Side-chain changes in a nanobody designed against a HicB-like antitoxin

The target is a HicB-like antitoxin domain-containing protein from Terriglobia.

Target sequence: MEHYQALFEPDRKAGGYVVTFPDFGYGVTQGETDEEAMDMAQDLLMLTIGDYIREGKQLPAPSRRRRAKFRCVLLPALQSAKVDLYTAFLAAGLKKAEFARRIGIPKTHIERLFSLRHHSRLDQIEAALRVLGKRLHVEVRPAA

Starting nanobody, numbered sequentially along the chain: EVQLVESGGGLVQAGGSLRLSCVASGITIEDSLLAWYRQPPGNERDWVATIKRSRLYYADSVKGRFTVSRDNAKNTLYLQMNSLEPEDTATYYCWDNKARIWGQGTLVTVSS

The two are predicted to dock like this:
């Protein structure tokens, strides 16, 4: 999954940050500490991408910003894989009914695969990606 | 039904001032996380300012010139815009984070 950067605007009086995602152009969250603000940023990113998925929209391309107030926000691995599945599905140009038929699942189960709130099994995501000619590559890196 | 209605936009000369209003209905704004965004003609929508309770946040491009505030009794969010510049020309929208909705927007045009 490509990474989105969020603007973390500090509150100099009380500490904490407001967080926005310039690439999406809506939505706002806030946290009282660095850790809380990042947690809230991740939640906002999931909600915002969830809006795009529900509407069948292509996600905006992530911009690259190098100023100190911009920080990368990462989704958890499962949600990242689901976003990659969604992106691959859109690129394939298939209708959901045909995609479900090729995977061998009911059409209603496609909605679960695309839902960032639903806890899908990894093997289900892999099977769906294989229908699209894709496979997951998993990498473990040192924590930042 | 939750609605936000922006007003107060118009044509103003550089250096001038305007006060935008966003009247909310169907939701109480007192504890909401509220934001102003703006969309310059032909460009992306940019964050401008945010208020939550007593906390105020501003984009660098508007700090010192714009002030966000609210009147809980009138259920209204305000944006006071001073020292306006041509680059402030945009449609201004208010956003409520809990309801996740926009208003219709109000156009501000700043002429040289």
């Amino acid at each position: 999954m490509e990474h989105y950067q969020a603007l973390f605007e500090p509150d100099r009086k009380a500490g904490g940050y407001v967080v926005t995602f310039p690439d999406f152009g809506y939505g706002v969250t806030q946290g009282e500490t660095d850790e809380e603000a990042m947690d809230m940023a991740q939640d906002l990113l999931m909600l915002t991408i969830g809006d795009y998925i529900r509407e069948g929209k292509q996600l905006p391309a992530p911009s690259r910003r190098r100023r100190a107030k911009f920080r990368c926000v990462l989704l958890p691995a499962l949600q990242s894989a689901k976003v990659d599945l969604y992106t691959a599905f859109l690129a394939a140009g298939l209708k959901k009914a045909e995609f479900a038929r090729r995977i061998g699942i009911p059409k209603t189960h496609i909605e679960r695969l695309f839902s960032l709130r639903h806890h899908s099994r990894l093997d289900q995501i892999e099977a769906a990606l294989r229908v699209l000619g894709k496979r997951l590559h998993v990498e473990v890196r040192p924590a930042a | 039904e939750v609605q936000l209605v922006e007003s107060g936009g118009g044509l103003v000369q550089a250096g001038g001032s305007l006060r935008l209003s966003c009247v909310a209905s169907g939701i109480t704004i007192e504890d909401s996380l509220l934001a102003w965004y703006r969309q310059p003609p032909g460009n992306e929508r940019d964050w401008v300012a945010t208020i939550k309770r007593s906390r105020l946040y501003y984009a660098d491009s508007v700090k010192g010139r714009f002030t966000v505030s609210r009147d809980n009794a009138k259920n209204t969010l305000y944006l006071q815009m001073n020292s306006l510049e041509p680059e402030d020309t945009a449609t201004y929208y208010c956003w409520d984070n809990k309801a996740r909705i926009w208003g219709q927007g109000t156009l501000v045009t700043v002429s040289s």

All structures here are computed, and whether a change strengthens, weakens or maintains binding is likewise a prediction, not a measurement.

What happens when the nanobody takes L33T and R100Y? The pair is predicted to be strongly deleterious relative to the starting design, which remains the template. There, Leu33 in CDR1 rests against the target's strand residues Val28, Thr29 and Gln30, while Arg100 in CDR3 forms a salt bridge with the target's helical Asp51. Threonine offers less nonpolar surface and tyrosine has no positive charge. Either could matter, but the variant has no reliable modelled pose.

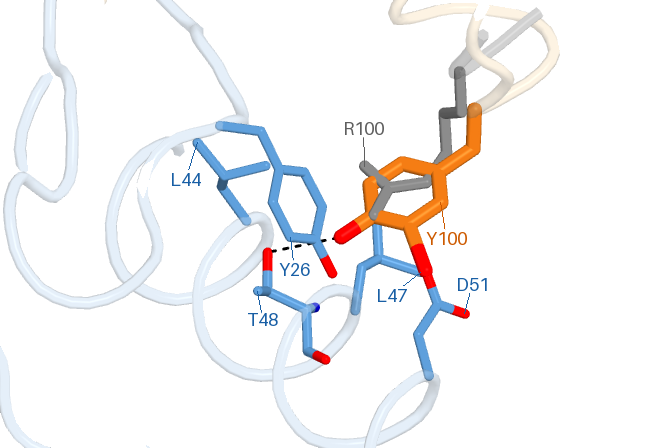
R100Y near the target's Leu47 and Asp51, with the old side chain in gray, the new one in orange and target residues in blue. Here and below, any dashes link polar atoms that lie close in one sampled model; the description keeps to bonds found in a majority of the models.

How do R55V and Y57F, both in CDR2, fare? They are expected to reduce affinity sharply. The template's Arg55 pairs with the target's Asp11 and Glu32. Its Tyr57 lies against the target's Pro10, Asp11, Tyr17, Val18 and Gln30, hydrogen bonding to the last. The variant, which cannot be placed confidently, lacks both the charge and the hydroxyl, so lost polar contacts are a plausible cause.

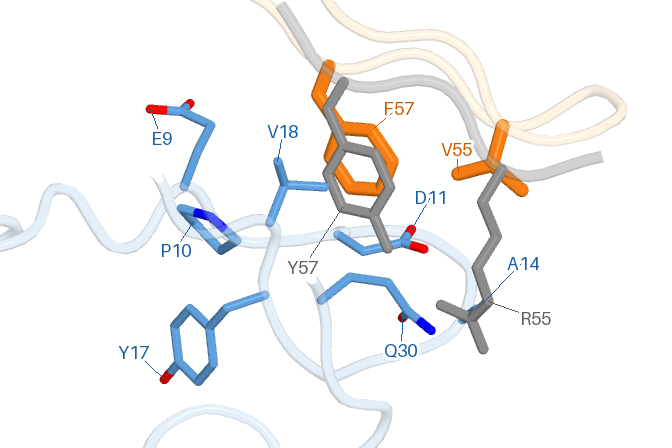
Y57F and R55V with target residues including Asp11, Val18 and Gln30.

What about L33W, R55V and Y58K? A large drop in affinity is predicted, with no dependable pose. Tryptophan may be too bulky where Leu33 meets the target strand, and valine again removes the salt bridges of Arg55. The nanobody's Tyr58 only grazes the target's Glu9. Both variants containing R55V do badly, though neither isolates it.

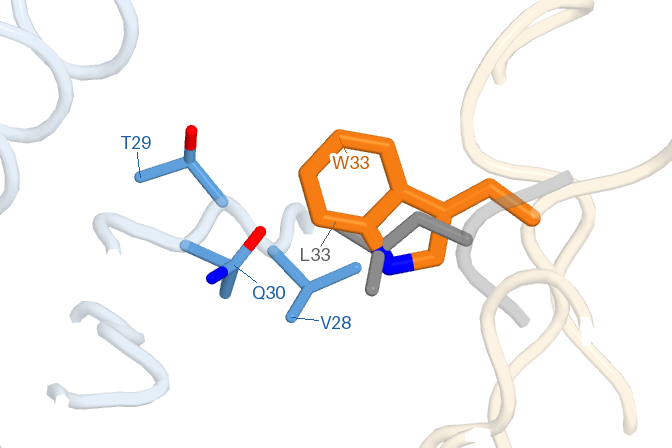
L33W beside the target's Val28, Thr29 and Gln30.

What is the effect of L34I, K52A and Y57R? This combination is predicted to be deleterious. In the template, Leu34 has no steady target contact and Lys52 merely brushes the target's Gln30. That makes the loss of Tyr57's broad contact the likeliest cause, but the variant's placement is too uncertain to show what arginine does instead.

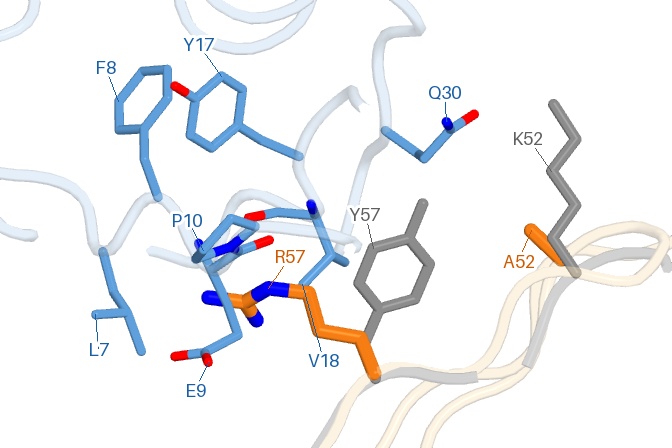
Y57R and K52A, laid onto the template's pose, near the target's Glu9, Val18 and Gln30.

And if the substitutions are L33F, K52N and Y57D? Affinity is expected to fall. Aspartate gives up the ring of Tyr57 and brings negative charge toward the target's Asp11, which could repel it. Without a trustworthy pose, this cannot be separated from the larger side chain at nanobody position 33 or the shorter one at 52.

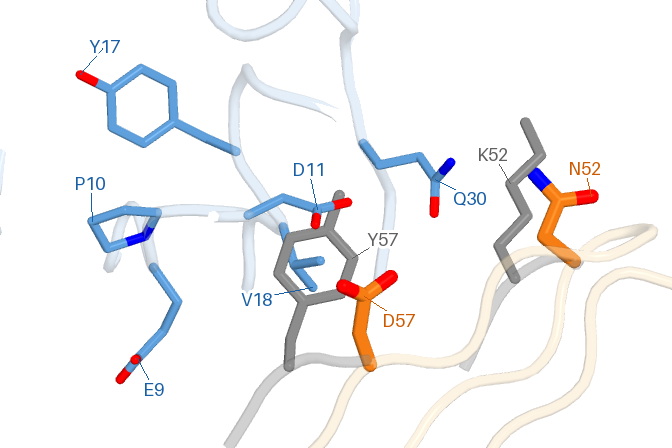
Y57D and K52N with the target's Glu9, Asp11, Val18 and Gln30.

How does a variant with L33I, K52R and Y57N compare? It is predicted to be deleterious and yields no convincing pose. The first two substitutions are chemically conservative, whereas asparagine is much smaller than Tyr57 and probably cannot cover the same target surface, from Pro10 across to Gln30.

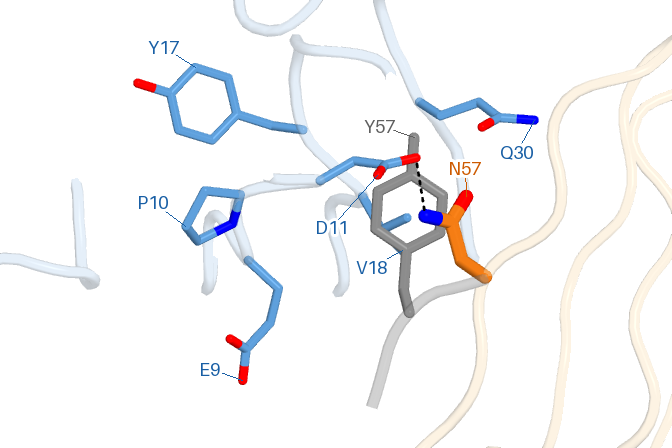
Y57N near the target's Pro10, Asp11, Val18 and Gln30.

What does T50I do alone? It is expected to reduce affinity, so the starting design is still the template. Thr50 in CDR2 sits against the target's Val18, a neighbor that should suit isoleucine. The variant has no well-defined pose, and the contacts do not explain the result.

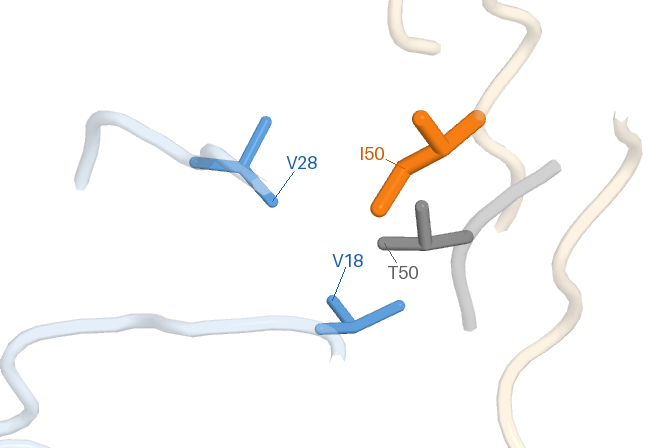
T50I beside the target's Val18 and Val28.

What follows from R100K alone? The substitution is predicted to be highly deleterious. Lysine keeps the charge with which Arg100 pairs with the target's Asp51, so positive charge is apparently not enough here. Arginine's longer reach and flat guanidinium group may matter, although no reliable pose confirms this.

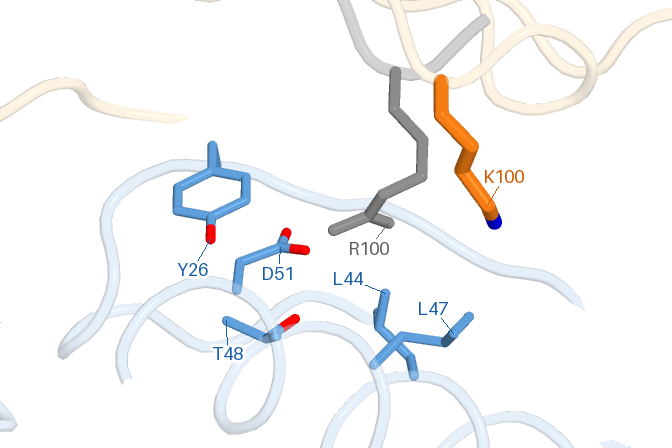
R100K near the target's Leu47, Thr48 and Asp51.

What comes of combining T50I with Y57K? The pair is predicted to be beneficial, and this variant becomes the template. Where Thr50 met only the target's Val18, Ile50 also reaches Val28 and Gln30. Lys57 gives up tyrosine's hydrogen bond and its contacts with the target's Pro10 and Tyr17, but stays against Asp11, Val18 and Gln30. It adds a salt bridge to Asp11 and a hydrogen bond to the backbone of the target's Gly15.

Nearby, the nanobody's framework residues Tyr37 and Trp47 gain contact with the target's Val28, while Leu33 loses Val28 and Gln30. Since T50I alone was unfavorable, Y57K appears to make the difference, either by itself or in partnership with isoleucine. Its slim chain and terminal charge may fit this spot particularly well.

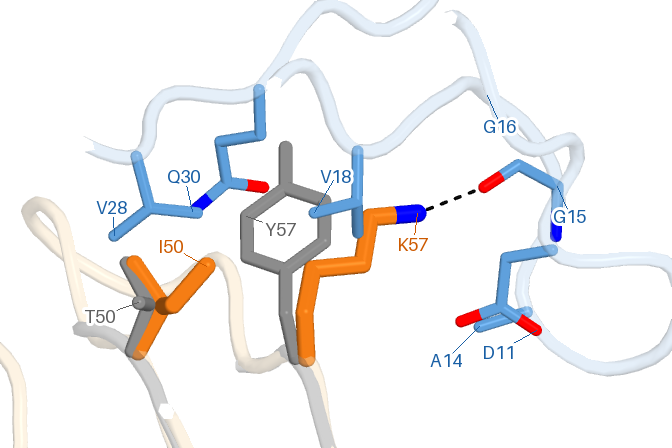
Y57K and T50I, with the old binder laid onto the new pose, among the target's Asp11, Gly15, Val18, Val28 and Gln30.

What does I50L do to this template? It is expected to enhance affinity and is carried forward. Leu50 keeps contact with the target's Val28 and Gln30 but leaves Val18, and the nanobody's Arg55 gains a hydrogen bond to Gln30. The two side chains are isomers, so moving the branch point away from the backbone may simply give a better fit.

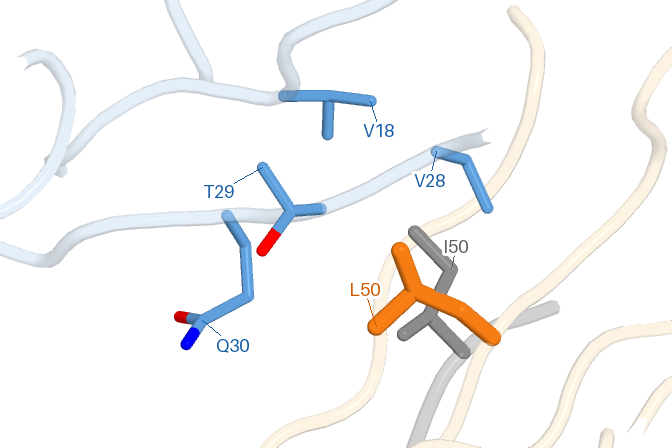
I50L with the target's Val18, Val28, Thr29 and Gln30.

What about A99D in CDR3? This substitution is predicted to be beneficial and joins the template. Neither Ala99 nor Asp99 touches the target steadily, and the only change in contacts is that the nanobody's Tyr37 stops packing against the target's Tyr26. The contacts leave the gain unexplained.

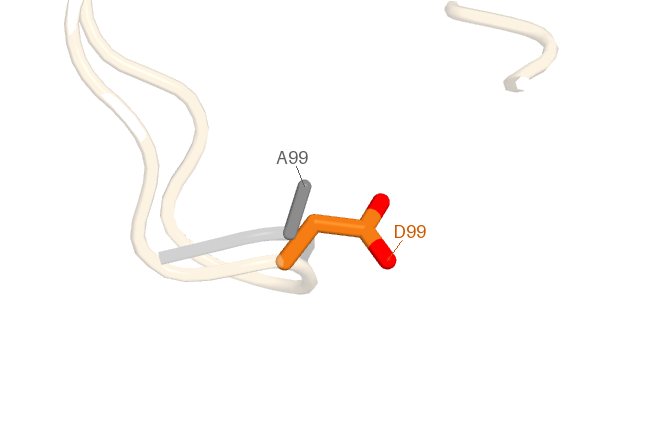
A99D, with no target residue close enough to be drawn.

How do K52Y, N97A and R100Q act together? They are expected to enhance affinity, and all three enter the template. Lys52 only skimmed the target's Gln30 and Met40, whereas the ring of Tyr52 lies against both. Asn97 by now has just glancing contacts, and Ala97 remains at the fringe of the target's Leu44 and Leu47. Gln100 keeps arginine's packing against the target's Leu47 and Asp51 but loses the salt bridge and a hydrogen bond to Thr48.

The nanobody's Trp95 also gains the target's Leu44, and Tyr37 regains Tyr26. Better nonpolar packing may outweigh the lost polar bonds, though no single substitution can be credited. The salt bridge at position 100 is evidently dispensable in this setting.

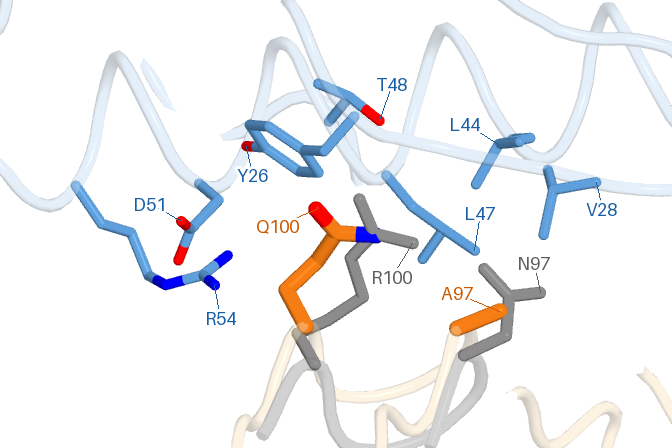
R100Q and N97A near the target's Val28, Leu44, Leu47 and Asp51.

What is the result of L50R, Y52K and K57I? The set is predicted to be severely deleterious, and the template stays. Arginine puts a charge where Leu50 meets the target's Val28, lysine removes the ring that covers Met40, and isoleucine cannot make Lys57's bonds to Asp11 and Gly15. Any of these could be responsible, as the variant settles into no clear pose.

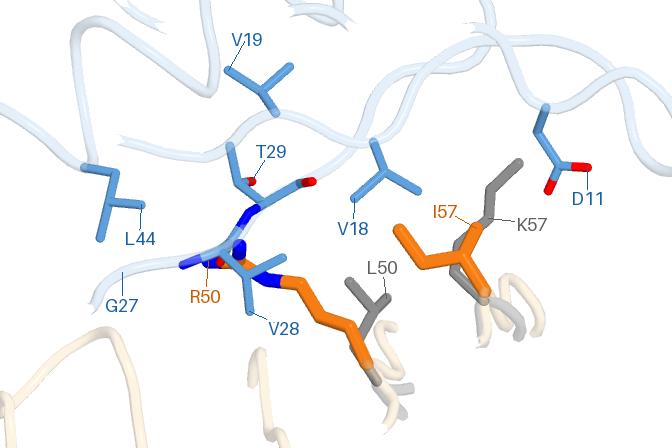
K57I and L50R, laid onto the template's pose, near the target's Asp11, Val18 and Val28.

How does the template respond to L50Y, W95F and K98H? Affinity is expected to drop steeply, and the pose is uncertain. Tyrosine may crowd the space Leu50 fills beside the target's Val28 and Gln30. Phenylalanine offers less surface than Trp95, which spans the target's Tyr26, Gly27, Val28 and Leu44. The nanobody's Lys98 has only marginal contact with the target's Leu47, making it a less obvious suspect.

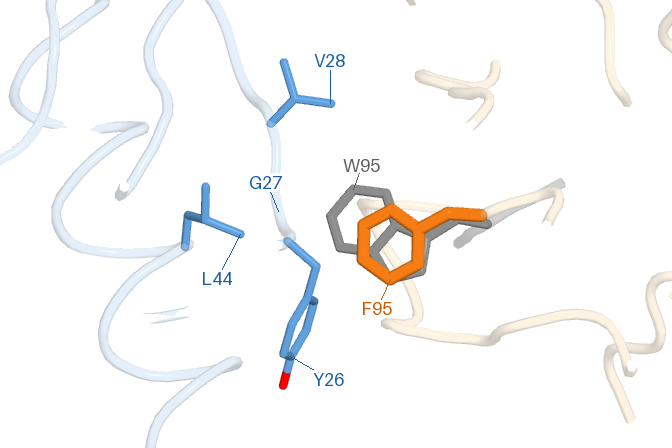
W95F with the target's Tyr26, Gly27, Val28 and Leu44.

What happens with L50F, Y52R and D99T? These are predicted to be strongly deleterious, with no secure pose, and are not kept. Another aromatic replaces Leu50, a charged chain replaces Tyr52 against the target's Met40, and the previously favorable Asp99 is lost. Crowding at nanobody position 50 would fit both aromatic variants, but neither tests it alone.

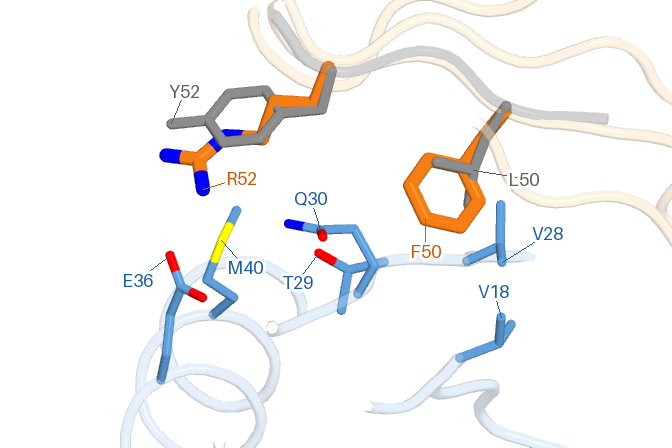
L50F and Y52R, laid onto the template's pose, near the target's Val28, Gln30 and Met40.

Which design comes out best overall? It carries T50L, K52Y, Y57K, N97A, A99D and R100Q relative to the start. It is predicted to bind much better than the starting nanobody, with a confidently modelled interface.

Final sequence: EVQLVESGGGLVQAGGSLRLSCVASGITIEDSLLAWYRQPPGNERDWVALIYRSRLKYADSVKGRFTVSRDNAKNTLYLQMNSLEPEDTATYYCWDAKDQIWGQGTLVTVSS

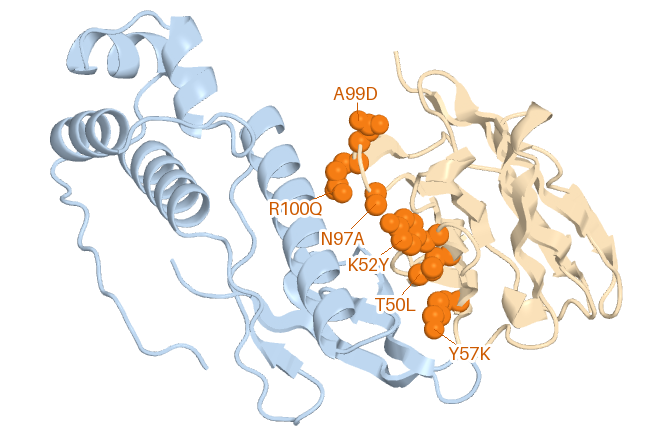
The final complex, with the target in pale blue, the binder in pale orange and side chains that differ from the start as orange spheres.

So what does this target want from a binder? The predictions favor nonpolar cover over its strand residues Val18 and Val28 and the adjoining Tyr26 and Leu44. The nanobody supplies this through Tyr37, Trp47, Leu50, Trp95 and Trp102, with Tyr37 also hydrogen bonding to the backbone of the target's Gly27. Leucine is the preferred residue tried at position 50, and the best design has an aromatic at 52 against the target's Gln30 and Met40.

At the acidic rim, the predictions favor long, positive side chains: Lys57 for the target's Asp11 and Gly15 backbone, and Arg55 for its Glu32 and Glu36. Neutral Gln100 suffices beside the target's Leu47 and Asp51 when accompanied by Tyr52 and Ala97, and Asp99 is favored for unclear reasons.

The predictions argue against lysine at nanobody position 100. More tentatively, since these came only in combinations, they disfavor aromatic or charged residues at 50, replacing Leu33 or Tyr52, shrinking Trp95, and removing the positive charge at 55 or 57.